The binder covers a surface of a nucleotidyltransferase domain-containing protein from Cyanophyceae where a helix, rich in nonpolar side chains and flanked by charged ones, lies beside a strand and its adjoining loop.

Target sequence: MKHLQRDSVLTILSQNKADLCDRYGLISLGIFGSVARDEAREDSDMDVIVKLSKPNLFALVHLREELINLLGCEVDIIHESKALRPFFRNIIERDSIWV

Starting binder, a 73-residue minibinder: SPETPEERFNRLVNTSKEIIRMQVKSGIFSKEEILKIIEDNLKEEQKKKGEKAEVAVKALKKLIKDFKKTYLN

The binder's first helix lies across target Leu57, Val61 and Arg64 and reaches the strand at Ile77 to His79. Its second and third helices meet the target around Phe58. All structures and binding effects here are model predictions, and experiments might show otherwise. Each mutant is compared with the reference, the best design up to that point.

## Mutant 1: positions 16 and 27

Valine in place of binder Ser16, with phenylalanine in place of Gly27, leaves predicted binding about unchanged. Val16 adds target Phe58 to the serine's contact with Leu57, and Phe27 rests against target Phe88, which glycine only grazed. However, binder Ile19 and Ile20 lose touch with target Leu57, so the new contacts may merely offset lost ones. Neither substitution is kept.

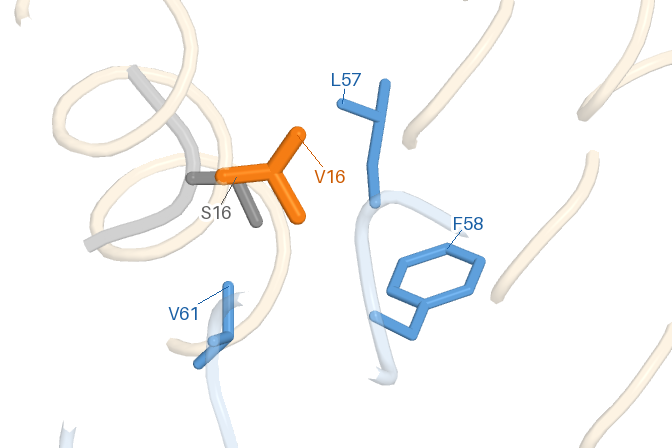
Valine in place of Ser16 near target Leu57, Phe58 and Val61, with the old side chain gray, the new one orange and target residues blue. In every panel, a dashed line is a polar contact in that particular model; some don't hold up in repeat predictions, and the text doesn't count them.

## Mutant 2: positions 19 and 45

With glutamate in place of Ile19 and tyrosine in place of Glu45, the design is a poorer predicted binder. Glu19 forms a salt bridge with target Arg64 but gives up the isoleucine's contact with target Leu60, while Tyr45 gains a hold on target Phe58. Placing a charge among nonpolar side chains may cost more than these additions repay, though the two effects cannot be separated.

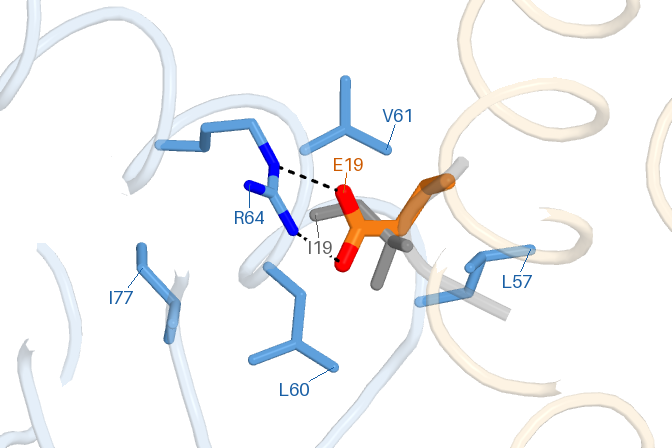
Glutamate in place of Ile19, with target Leu57, Leu60, Val61 and Arg64.

## Mutant 3: position 60

Tyrosine in place of binder Leu60 brings a large predicted gain. The leucine, on the third helix, touched only target Phe58, whereas the tyrosine reaches Leu57 as well. Its broad ring plausibly covers these nonpolar neighbours more fully. This mutant becomes the reference.

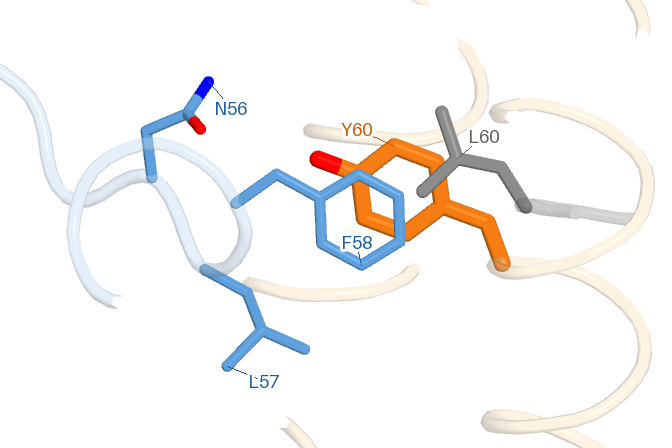
Tyrosine in place of binder Leu60, with target Asn56, Leu57 and Phe58.

## Mutant 4: positions 12 and 20

A large predicted loss follows from valine in place of Leu12 and alanine in place of Ile20. Val12 still meets target Phe58, but Ala20 has no lasting contact where isoleucine lay against target Leu57. Both substitutions shrink the first helix's nonpolar face, which probably loosens its fit.

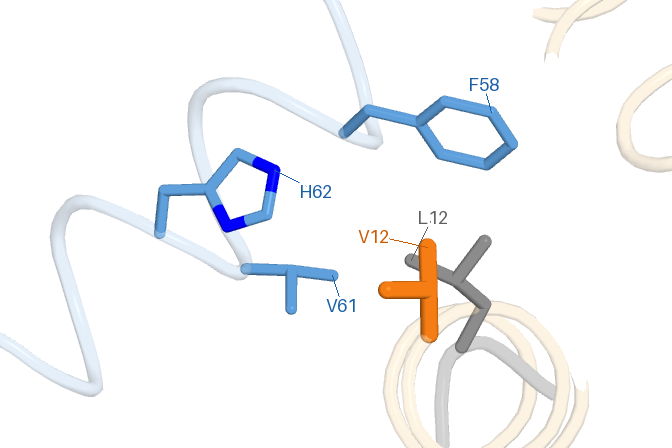
Valine in place of Leu12, with target Phe58, Val61 and His62.

## Mutant 5: positions 28 and 56

Serine in place of Ile28, together with aspartate in place of Ala56, makes a better predicted binder. In the binder's loop, isoleucine leaned on target Ile78, Glu80 and Ser81. Serine instead hydrogen-bonds to the backbone of target His79, and its own backbone bonds to target Ser81. Binder Gln23 also regains a bond to the target's Ile77 backbone, while Asp56 touches target Phe58 as alanine did.

A small polar residue seems to suit this exposed stretch of backbone, although this pair alone cannot assign the credit. Both substitutions join Tyr60 in the new reference.

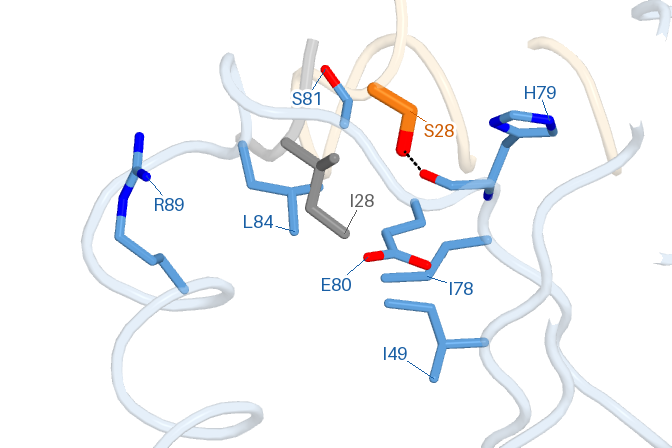
Serine in place of Ile28, with target Ile78, His79, Glu80 and Ser81.

## Mutant 6: positions 41 and 56

Histidine in place of Asn41 and glycine in place of Asp56 give a predicted loss. Asn41, on the second helix, hydrogen-bonded to the backbone of target Leu57; histidine loses that bond and moves against target Phe58. Gly56 no longer holds Phe58, and glycine tends to destabilize helices, so either change could be responsible.

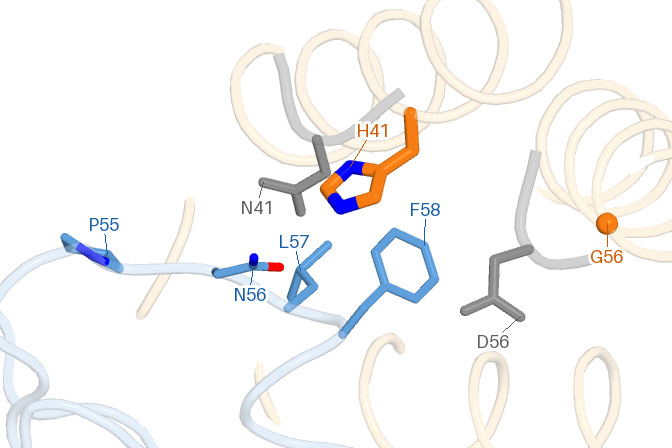
Histidine in place of Asn41 and glycine in place of Asp56, with target Asn56, Leu57 and Phe58.

## Mutant 7: position 11

Tyrosine in place of Arg11 makes little difference to predicted binding. The salt bridge with target Glu65 becomes a hydrogen bond, and the ring lies against target Val61. A positive charge appears dispensable here. The reference keeps its arginine.

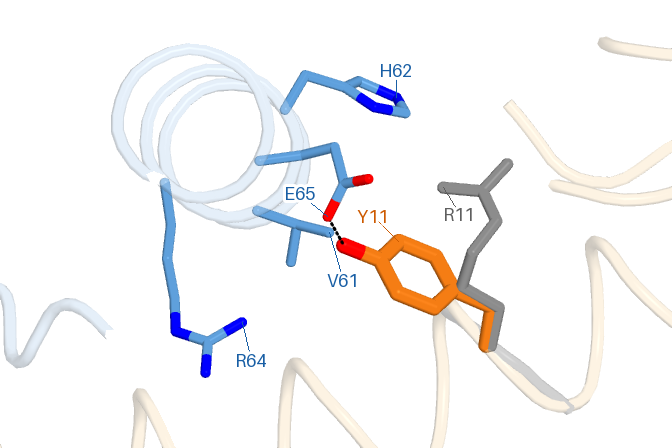
Tyrosine in place of Arg11, with target Val61 and Glu65.

## Mutant 8: position 28

The mutant with tyrosine in place of Ser28 is a poorer predicted binder. The ring reaches target Ile49, Ile78, Glu80, Leu84 and Ile92, but the hydrogen bond to the target's His79 backbone disappears, as does the bond from binder Gln23 to target Ile77. As the comparison with isoleucine suggested, backbone bonding seems worth more here than bulk.

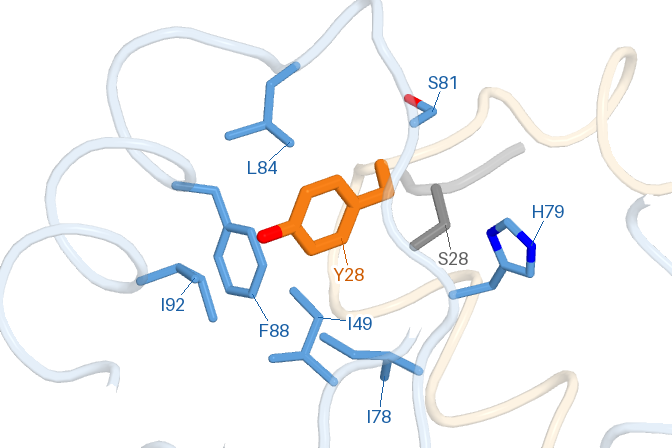
Tyrosine in place of Ser28, with target Ile49, Ile78, His79, Leu84 and Ile92.

## Mutant 9: positions 19 and 20

Combining glutamate in place of Ile19 with valine in place of Ile20 produces a large predicted loss. Glu19 sits among target Leu57, Leu60 and Val61, this time without a salt bridge, and loses the isoleucine's contacts with Arg64 and Ile77. Val20 still touches target Leu57. An uncompensated charge in nonpolar surroundings is a likely cause, though the shorter valine may contribute.

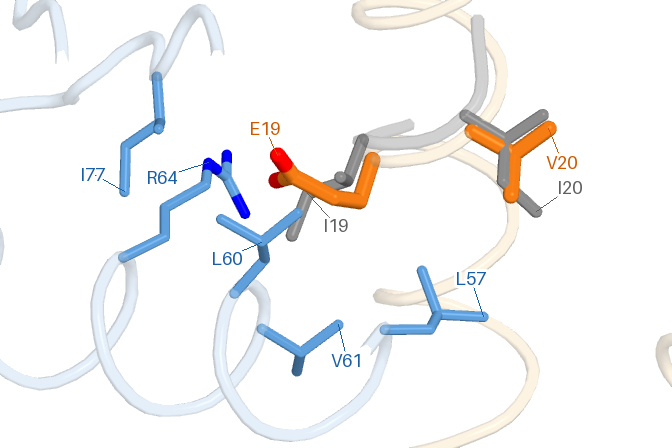
Glutamate in place of Ile19 and valine in place of Ile20, with target Leu57, Leu60, Val61 and Arg64.

## Mutant 10: position 11

Predicted binding holds roughly steady with histidine in place of Arg11. Histidine stays against target Glu65 and, like tyrosine, offers a hydrogen bond where arginine made a salt bridge. This position seems to accept varied partners for the glutamate, and the reference is unchanged.

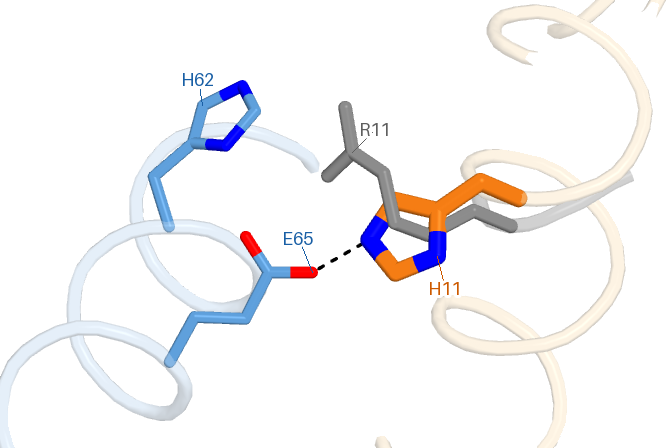
Histidine in place of Arg11, with target His62 and Glu65.

## Mutant 11: position 23

Arginine in place of Gln23 makes a much poorer predicted binder. Glutamine lay against target Ile78 and hydrogen-bonded to the backbone at Ile77 and His79. Arginine loses all of this and only brushes target Pro55, Leu57 and Leu60. An amide can both donate and accept hydrogen bonds, which probably matches the strand edge in a way that the longer, donor-only arginine cannot.

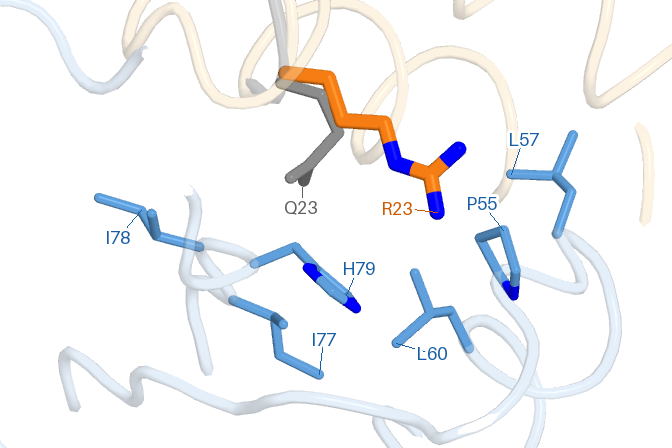
Arginine in place of Gln23, with target Leu57, Leu60, Ile77, Ile78 and His79.

## Mutant 12: position 59

Threonine in place of Ala59 results in a predicted loss. Both residues touch target Phe58 from the third helix, so the local contacts do not explain it. Binder Thr15 loses target Val61, hinting that the branched side chain may shift how the helices sit.

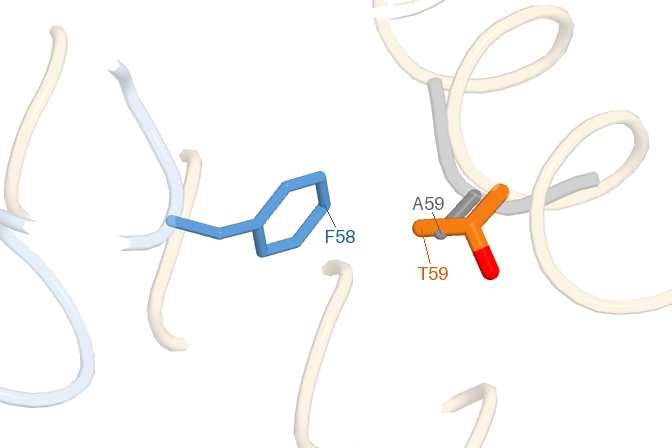
Threonine in place of Ala59, beside target Phe58.

## Mutant 13: positions 23 and 41

With methionine in place of both Gln23 and Asn41, the predicted loss is large. Met23 leaves the target strand and scarcely reaches target Leu60. Met41 stays beside target Asn56 but lacks the bond to the Leu57 backbone. Methionine cannot donate hydrogen bonds as the amides did, which probably matters, though each position's share is unknown.

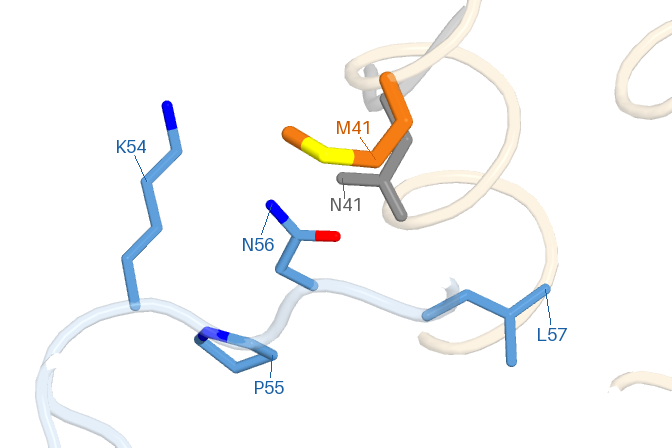
Methionine in place of Asn41, with target Pro55, Asn56 and Leu57.

## Mutant 14: positions 56 and 60

Alanine in place of Asp56 and leucine in place of Tyr60 leave predicted binding much as it was. Both restored residues touch target Phe58, as do those they replace; in this reference, Tyr60 no longer reaches target Leu57.

The mutant differs from the starting binder only by Ser28, which suggests that serine can supply much of the overall predicted gain alone. Tyrosine's earlier benefit apparently depends on the surrounding sequence. The reference retains Asp56 and Tyr60.

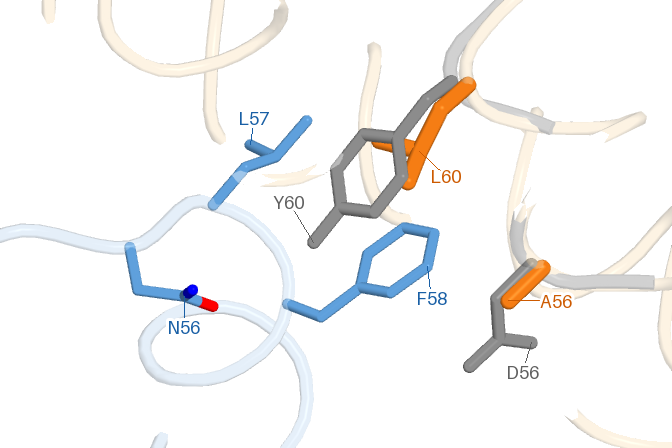
Leucine in place of Tyr60 and alanine in place of Asp56, with target Asn56, Leu57 and Phe58.

## Mutant 15: positions 16 and 41

Alanine in place of Ser16, paired with leucine in place of Asn41, yields a far poorer predicted binder. Ala16 trades target Leu57 for Phe58. Leu41 also turns to Phe58, giving up target Asn56 and the bond to the Leu57 backbone. Nonpolar contact seems a weak replacement for that bond, although alanine may share the cost.

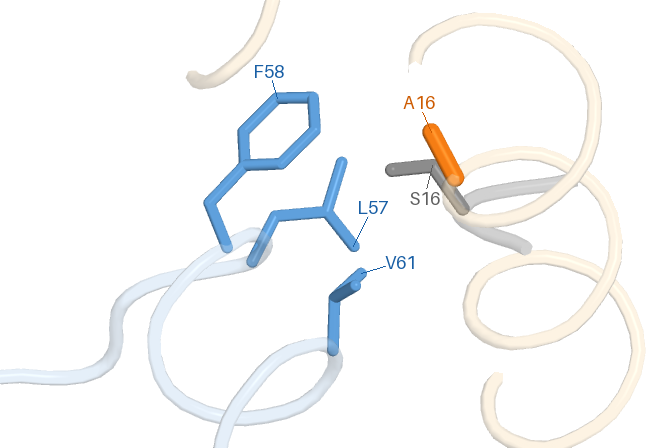
Alanine in place of Ser16, with target Leu57, Phe58 and Val61.

## Mutant 16: position 29

Leucine in place of Phe29 gives a predicted loss. The aromatic ring lay against target Pro55 and His79, and leucine holds neither. Neighbouring binder Ser28 also loses its bond to His79, so the ring may help to position the loop.

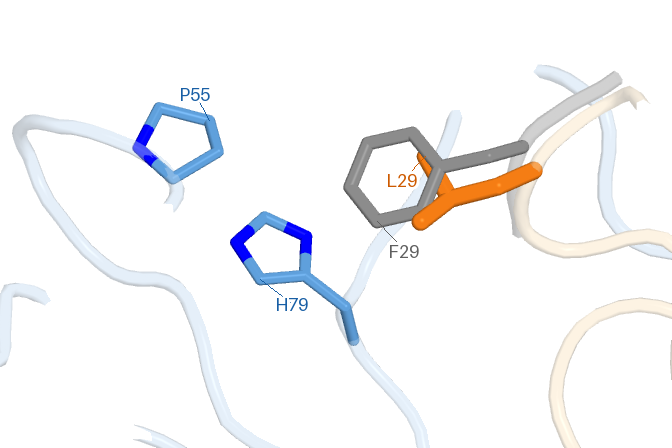
Leucine in place of Phe29, with target Pro55 and His79.

## Mutant 17: positions 25 and 26

The design with valine in place of Lys25 and isoleucine in place of Ser26 is a poorer predicted binder. Both positions, at the end of the first helix, keep their backbone bonds to target Arg85 and their contact with Phe88, and Ile26 adds target Leu84. Yet binder Ser28 loses target His79 and binder Phe29 loses Pro55, suggesting that the branched residues displace the adjoining loop.

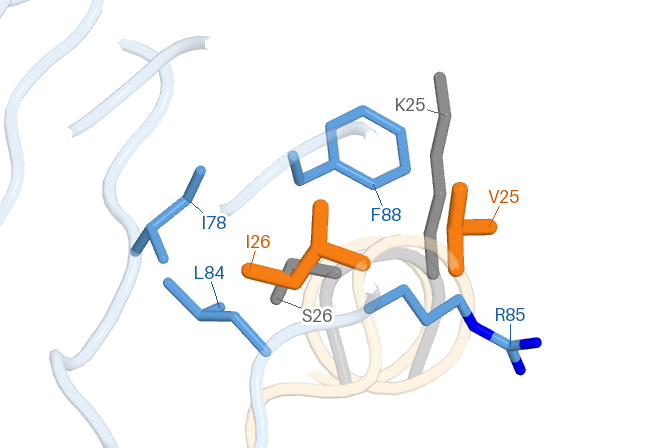
Isoleucine in place of Ser26 and valine in place of Lys25, with target Ile78, Leu84, Arg85 and Phe88.

## Mutant 18: positions 29 and 41

Histidine in place of Phe29 and aspartate in place of Asn41 together bring a predicted loss. Asp41 preserves the bond to the target's Leu57 backbone and adds one to Asn56. His29 keeps target His79 but misses Pro55, and binder Ser28 again loses its bond to His79. The resemblance to the Leu29 mutant points to the loop, though a cost from the new charge is not excluded.

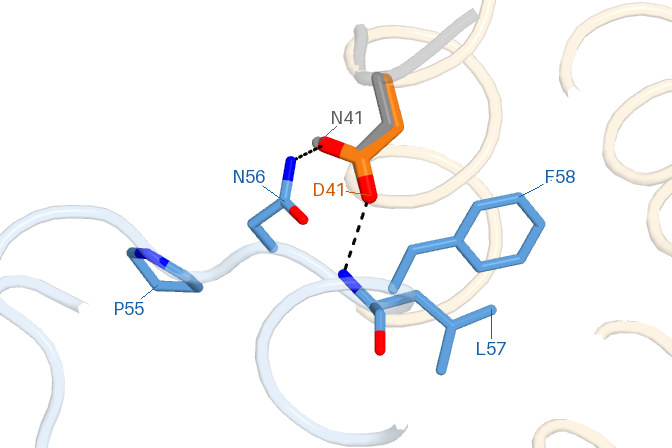
Aspartate in place of Asn41, with target Pro55, Asn56 and Leu57.

## What the surface asks of a binder

The best design is mutant 5, a far better predicted binder than the starting sequence, carrying Ser28, Asp56 and Tyr60.

Final sequence: SPETPEERFNRLVNTSKEIIRMQVKSGSFSKEEILKIIEDNLKEEQKKKGEKAEVDVKAYKKLIKDFKKTYLN

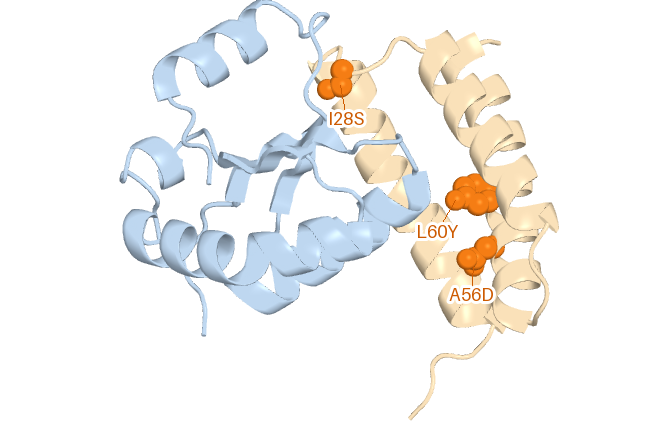
The final complex, with the target pale blue, the binder pale orange and side chains that differ from the start as orange spheres.

Along the target strand, the predictions favor precise backbone bonding: glutamine at binder position 23 and a small serine at 28, supported by phenylalanine at 29. Against the target helix they favor nonpolar binder residues, namely Leu12, Ile19 and Ile20, with Asn41 bonding to the target's Leu57 backbone. The evidence for these last positions comes only from paired substitutions.

Near target Phe58, alanine is preferred to threonine at binder position 59, while tyrosine at 60 helps in one setting and appears dispensable in another. Binder position 11 accepts arginine, tyrosine or histidine opposite target Glu65.

The predictions argue against a negative charge at binder position 19, smaller side chains at 12 and 20 together, and bulk at 28 or branching at both 25 and 26. On this surface, added nonpolar contact tends to come with a predicted loss when it displaces hydrogen bonds to the target's backbone.